# Substitutions in a minibinder against a HEAT repeat domain-containing protein

The target was a HEAT repeat domain-containing protein.

Target sequence: MNLVKLEIERHRWDGMQCGCDRSAAHVATDLLRLAQGGGEHGFDVVETLDGHAYIPSVLFEPSVPAVSVVLAALADDISPDAREGFLEALLHLVAGEGQSIKAEAEGRDLISECIDAAKSGIWLLYSEMFSGRSVGAAGYAYEVLTLVDEDEDRVRRAQAAAAHFLPEDLRPE

Starting binder sequence: MSRKARIARLILEWFREVKNPSIEELKEGLKDIEEELEDSDEEDREEFRKQAKQVLKHYEEKQ

All structures and binding outcomes described here were predicted by computation, and none was measured in an experiment.

## Round 1: L12V

The substitution L12V, in helix 1 of the binder, left predicted binding essentially unchanged. Leu12 had rested against target His92 and Ala95, whereas the shorter valine lay against target Pro56. Binder Tyr59 also lost its hydrogen bond to target Ser57. The new packing may have roughly balanced these losses, and the starting design remained the parent sequence.

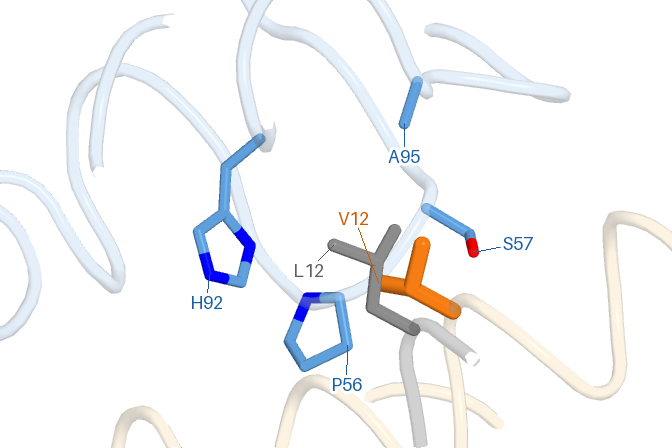
L12V beside target Pro56, Ser57, His92 and Ala95, with the old side chain in gray, the new one in orange and target residues in blue. Only one of the repeated predictions is pictured each time, with dashes for its possible hydrogen bonds; the text goes by what most predictions agree on, which may be fewer bonds.

## Round 2: E61P

E61P, in helix 3, was predicted to destabilize the complex and was dropped. Glu61 had only grazed target Ile101, and the variant could not be placed reliably on the target. Proline lacks the backbone amide hydrogen that a helix uses for hydrogen bonding, so a disturbed helix was a likelier cause than the loss of that marginal contact.

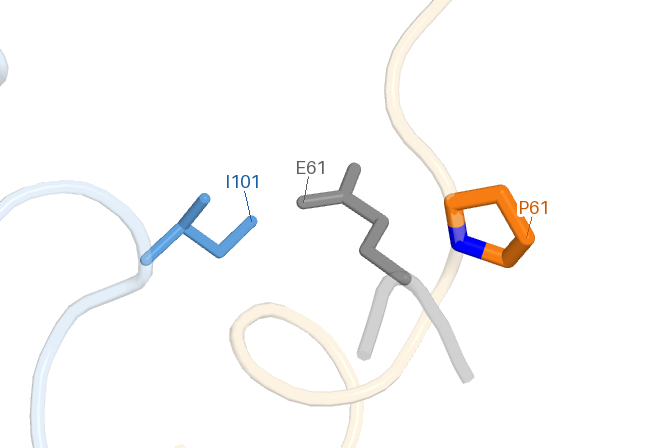
E61P with target Ile101.

## Round 3: R9Q/Q54E

With R9Q in helix 1 and Q54E in helix 3, the binder was predicted to bind more weakly. Arg9 had formed a salt bridge with target Glu143, and Gln54 had leaned on target Ile55. The variant's binding geometry was too uncertain to assign new contacts. Both substitutions made the binder more negative, plausibly a drawback at a site rich in acidic residues, but their effects could not be separated. Neither was kept.

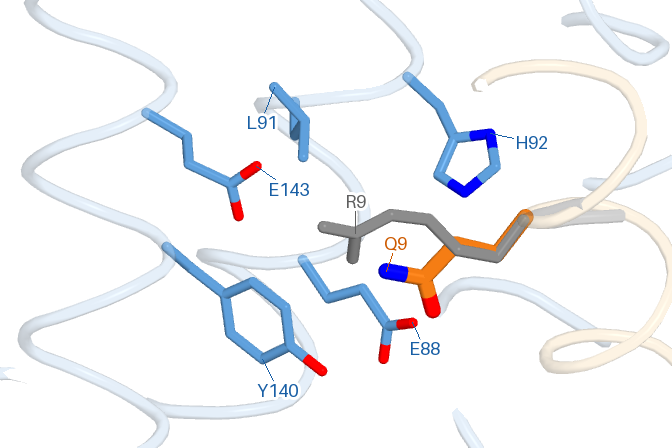
R9Q, with the variant laid onto the parent's pose, near target Glu88, Leu91, His92, Tyr140 and Glu143.

## Round 4: S2Q

S2Q, in the N-terminal loop, was predicted neither to stabilize nor to destabilize the complex. Ser2 had hydrogen-bonded to target Asp44 and Glu47, while glutamine made only glancing contact with Asp44. Those bonds apparently contributed little, perhaps because water competes well for polar groups near a chain end. The parent sequence was retained.

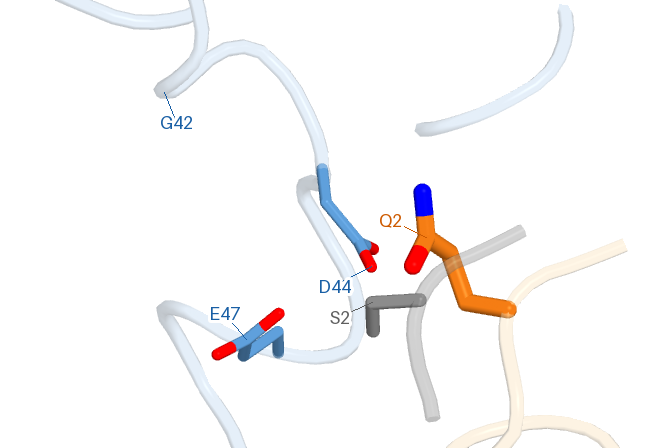
S2Q with target Gly42, Asp44 and Glu47.

## Round 5: A5S

A5S, in helix 1, was predicted to stabilize the complex greatly. Ala5 had touched target Val46, whereas serine sat against target Glu88 and hydrogen-bonded to both Glu88 and His92. A hydroxyl can donate and accept hydrogen bonds while adding little bulk, which probably suited this polar pair.

Elsewhere, binder Lys4 gained a salt bridge to target Glu47, binder Ala8 met target Pro56, and binder Leu12 exchanged target His92 for Ser57. The hydrogen bonds from binder Ser2 to target Asp44 and from binder Tyr59 to target Ser57 were lost. The A5S variant became the parent sequence.

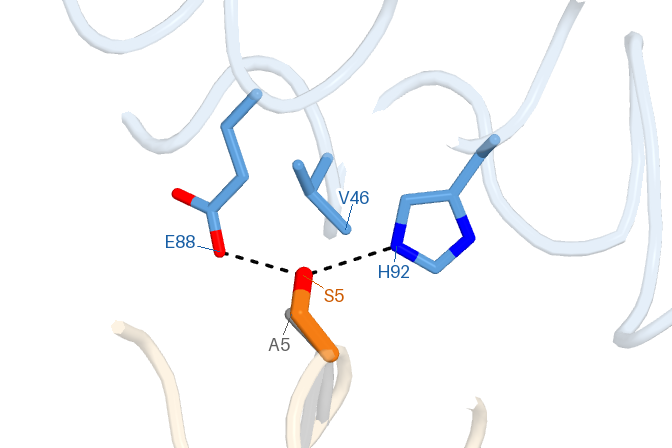
A5S, with the old binder laid onto the new pose, beside target Val46, Glu88 and His92.

## Round 6: Y59W

The helix 3 variant Y59W was predicted to bind more weakly than the new parent sequence and was set aside. Tyr59 had packed against target Val58. Tryptophan instead lay along target Glu97 and Gly98 and hydrogen-bonded to Ser57, while binder Ser5 lost its packing against target Glu88. The larger ring's new contacts may not have repaid the loss of the nonpolar contact with Val58.

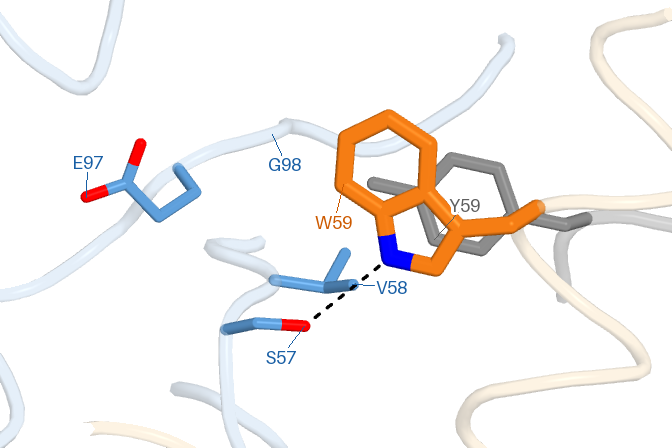
Y59W with target Ser57, Val58, Glu97 and Gly98.

## Round 7: Q54R

Predicted binding stayed about the same with Q54R in helix 3. Arginine preserved the contact that glutamine had made with target Ile55 and added a salt bridge to target Asp50, and binder Leu12 gained contact with target Pro56. The cost of desolvating and ordering a long charged side chain may have cancelled the benefit. Gln54 was retained.

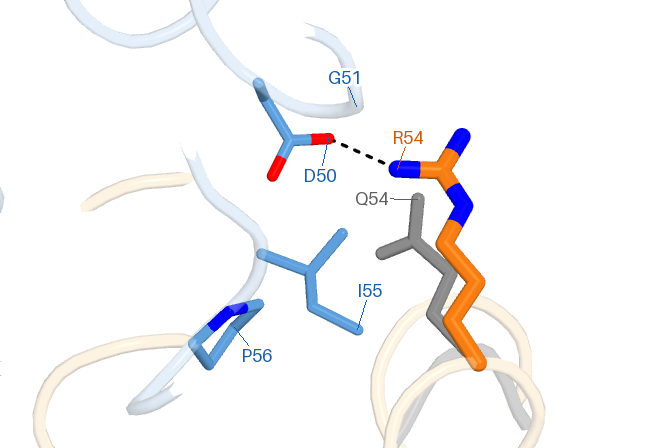
Q54R with target Asp50, Gly51, Ile55 and Pro56.

## Round 8: S5H

S5H, in helix 1, was predicted to destabilize the complex severely. Like serine, histidine hydrogen-bonded to target Glu88 and His92 and packed against Glu88, and it also reached target Leu91 and Tyr140. The contacts alone therefore did not explain the loss, although fitting a ring into space suited to a small residue may have introduced strain. Ser5 stayed.

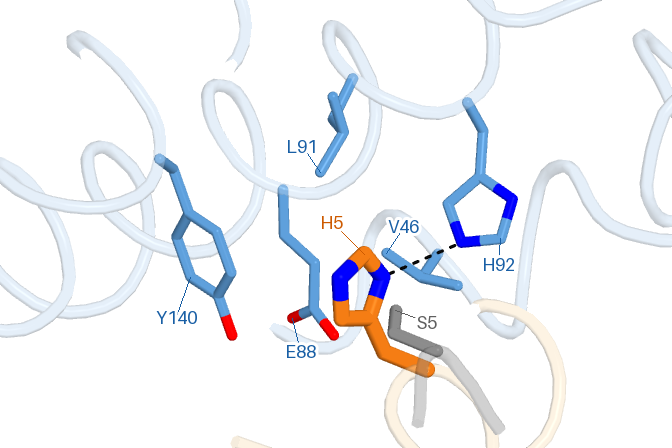
S5H among target Val46, Glu88, Leu91, His92 and Tyr140.

## Round 9: H58Y/Y59W

The helix 3 pair H58Y/Y59W was predicted to bind about as tightly as the parent sequence. His58 had contacted target Val58 and Ser100 and hydrogen-bonded to the backbone of Gln99. Tyrosine kept these interactions, adding packing against Gln99 and a bond to the Ser100 backbone. Trp59 again engaged target Ser57, Glu97 and Gly98, but this time preserved the Val58 contact.

Because Y59W alone had been unfavorable in the same parent sequence, H58Y appeared to compensate for it. The pair was not carried forward.

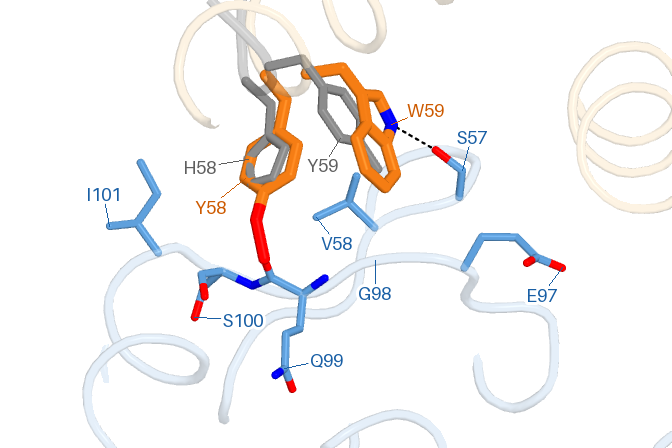
H58Y/Y59W with target Ser57, Val58 and the stretch from Glu97 to Ile101.

## Round 10: A8Q

With A8Q in helix 1, the binder was predicted to bind far more weakly. Ala8 had sat against target Pro56, and glutamine held that contact while also touching and hydrogen-bonding to target His92. These gains did not account for the outcome. Position 8 lies about one helical turn from binder Ser5, so a longer side chain may have crowded a closely fitted surface. Alanine was kept.

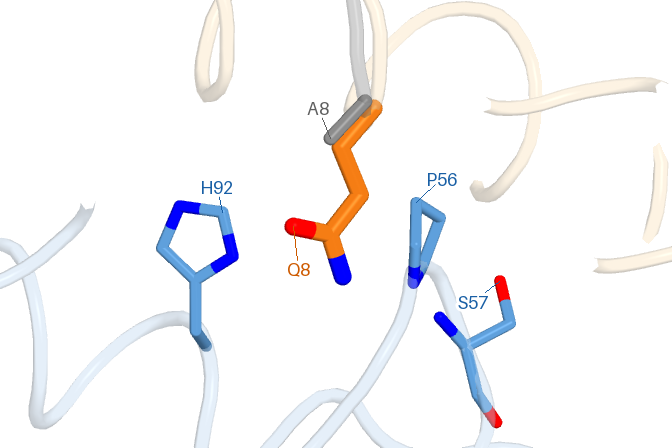
A8Q with target Pro56, Ser57 and His92.

## Round 11: E24D

E24D, in helix 2, was predicted to stabilize the complex. Neither glutamate nor aspartate at this position made persistent contact with the target, although binder Arg16 gained packing and a salt bridge with target Glu97. The effect was presumably indirect, and the contacts did not reveal how it arose. E24D joined A5S in the parent sequence.

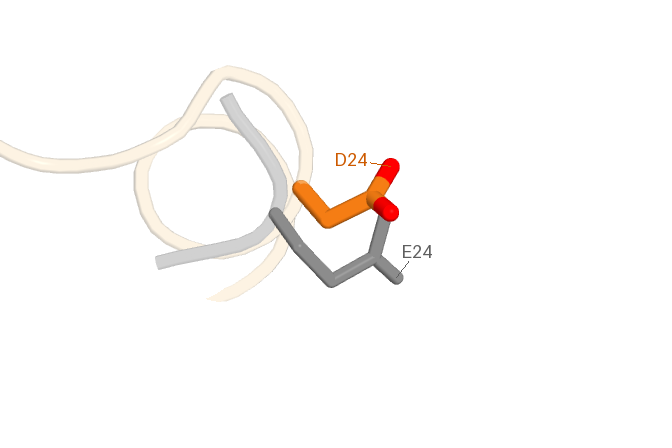
E24D, with no target residue near enough to be drawn.

## Round 12: H58N

A large destabilization of the complex was predicted for H58N in helix 3. His58 had lain against target Val58 and Ser100, whereas asparagine touched target Ile55 instead. Neighboring binder Tyr59 also lost its hold on target Val58. Given the tolerance of tyrosine in round 9, this suggested that position 58 needed a ring to span the two target loops. The substitution was discarded.

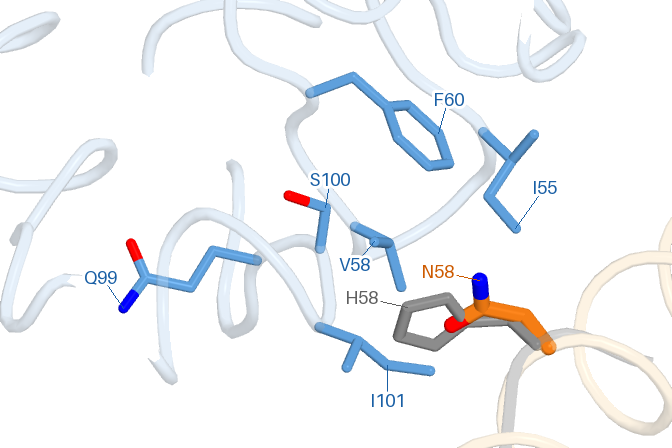
H58N with target Ile55, Val58, Phe60, Gln99, Ser100 and Ile101.

## Round 13: L12I/R16V

The helix 1 variant L12I/R16V was predicted to bind much more weakly and was not kept. Ile12 contacted target Ser57 and Ala95, as leucine had. Val16 still touched target Glu97 but could not reproduce arginine's salt bridge, and binder Lys19 paired with Glu97 instead. Losing the arginine's charge may have mattered, as may placing two β-branched residues a turn apart in a helix, but neither substitution was tested alone.

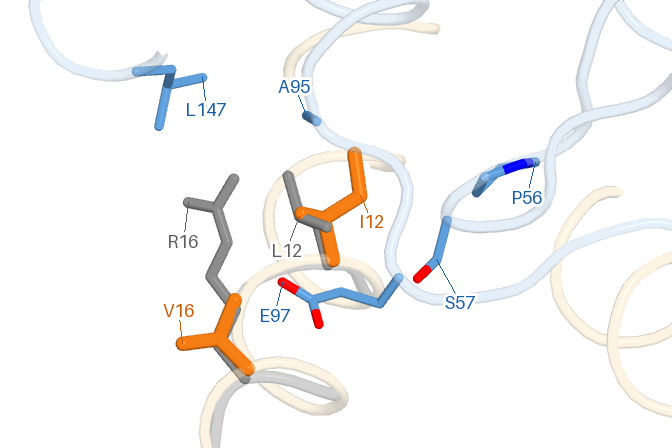
L12I/R16V with target Pro56, Ser57, Ala95, Glu97 and Leu147.

## Round 14: S5Q/R16I

Together, S5Q/R16I in helix 1 were predicted to destabilize the complex strongly. Gln5 kept a hydrogen bond to target Glu88 and lay against Asp44, Val46 and Glu88, but lacked serine's bond to His92. Ile16 traded the salt bridge with target Glu97 for nonpolar contact with Leu91 and Ala95.

The binder also shifted on the target. Its Ser2 hydrogen-bonded to target Glu47 in place of Glu88, its Lys4 left target Val46, and its Leu12 met target Leu91 and His92. Either substitution could have driven the loss, and neither was adopted.

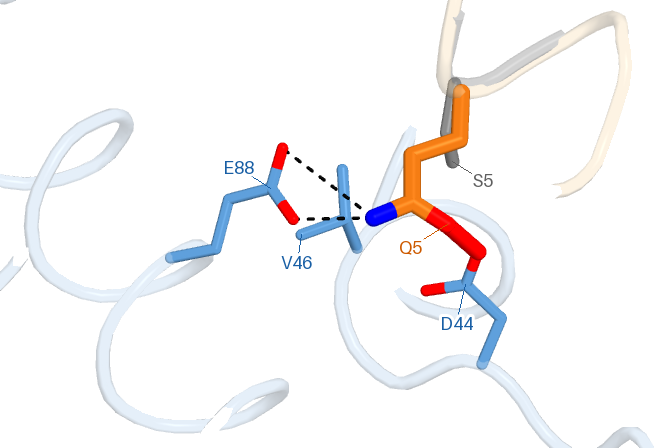
S5Q, with the old binder laid onto the new pose, beside target Asp44, Val46 and Glu88.

## Round 15: K4L/F15M

Carrying K4L/F15M in helix 1, the binder was predicted to bind far more weakly. Lys4 had stretched along target Val46, Glu47 and Asp50 and formed a salt bridge with Asp50, whereas leucine contacted target His92. Phe15 had covered target Ser57 and Glu97, but methionine found no lasting partner.

Binder Leu12 gained contact with target Glu97, binder His58 exchanged target Ser100 for Ile55, and binder Ser5 lost its packing against target Glu88. Removing the charge, the aromatic ring or both probably loosened the seating of helix 1. The parent sequence was unchanged.

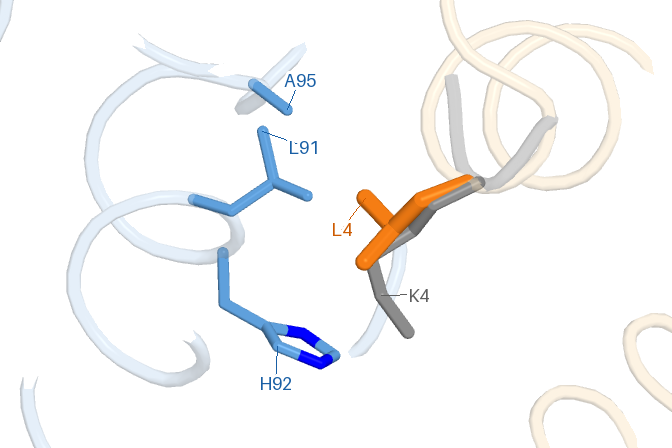
K4L, with the old binder laid onto the new pose, near target Leu91, His92 and Ala95.

## Round 16: K4R/L12E

The helix 1 variant K4R/L12E was predicted to bind more tightly. Arg4 reproduced lysine's contacts with target Val46, Glu47 and Asp50, including the Asp50 salt bridge. Glu12 kept leucine's contacts with target Ser57 and Ala95, extended to Pro56 and His92, and hydrogen-bonded to His92.

Glutamate can pack through its methylene groups while offering a carboxylate to histidine, which may have suited this partly polar patch. The new contacts arose at position 12, but the gain could not be assigned to either substitution alone. Both entered the parent sequence.

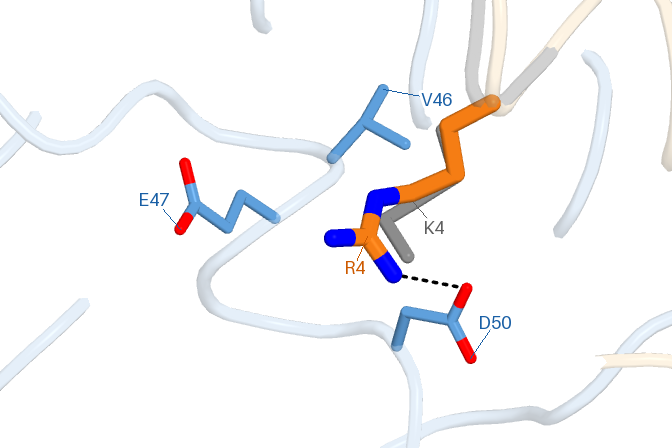
K4R with target Val46, Glu47 and Asp50.

## Round 17: R4N

R4N, in helix 1, made no appreciable difference to the predicted stability of the complex. Asparagine stayed against target Val46, gave up packing with target Glu47 and Asp50, and replaced the Asp50 salt bridge with a hydrogen bond. Binder Val55 gained contact with target Ile55, while the binder's own Glu47 came near the like-charged target Asp50. A neutral polar partner for Asp50 thus seemed sufficient, but Arg4 was retained.

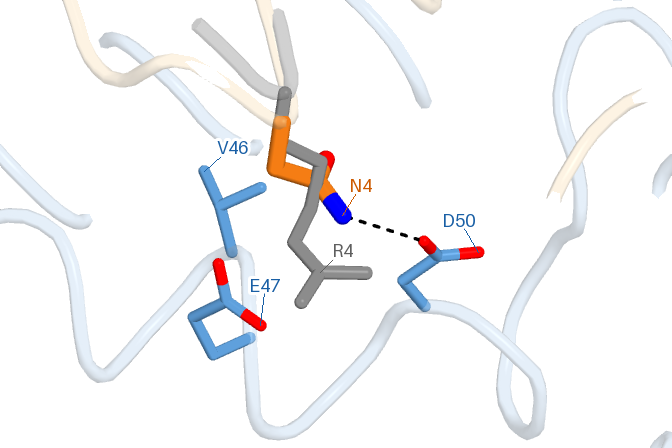
R4N with target Val46, Glu47 and Asp50.

## Final design: K4R/A5S/L12E/E24D

The best design overall came from round 16 and was predicted to bind far more tightly than the starting binder, with a confidently modelled interface.

Final binder sequence: MSRRSRIARLIEEWFREVKNPSIDELKEGLKDIEEELEDSDEEDREEFRKQAKQVLKHYEEKQ

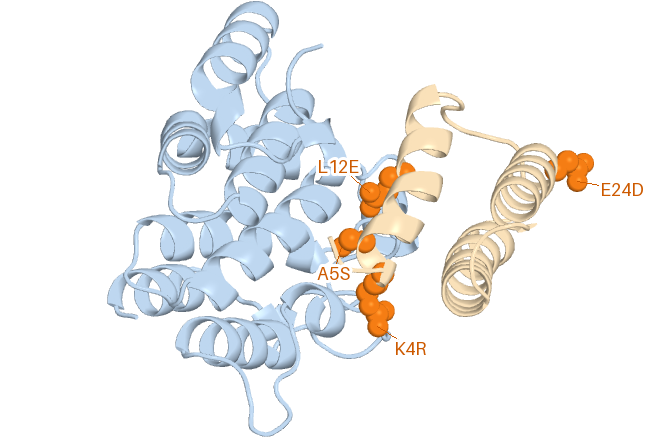
The whole final complex, with the target in pale blue, the binder in pale orange and the side chains changed by K4R/A5S/L12E/E24D as orange spheres.

## What the predictions favored

Binder helices 1 and 3 carried the interface. On helix 1, the predictions favored small residues at positions 5 and 8: serine to hydrogen-bond with target Glu88 and His92, and alanine against target Pro56. Position 4 suited a polar partner for target Asp50, whether lysine, arginine or asparagine. Position 12 accepted leucine or valine, and glutamate bonded to target His92 was favored in combination with Arg4.

The best design also kept Arg9 and Lys19, paired with target Glu143 and Glu97 respectively, Phe15 over target Ser57 and Glu97, and Arg16, which ended against target Leu147. Evidence for positions 9, 15 and 16 came only from paired substitutions, and position 19 was never varied. On helix 3, rings at positions 58 and 59 were favored when they stayed against target Val58, while binder Gln54 and Val55 covered target Ile55 and Pro56. Away from the interface, aspartate was preferred to glutamate at position 24 for unclear reasons.

The predictions disfavored larger side chains at positions 5 and 8 even when they added contacts, along with asparagine at 58, tryptophan at 59 on its own and proline at 61. They also disfavored every paired substitution that removed a positive charge from position 4, 9 or 16, opposite the target's acidic surface.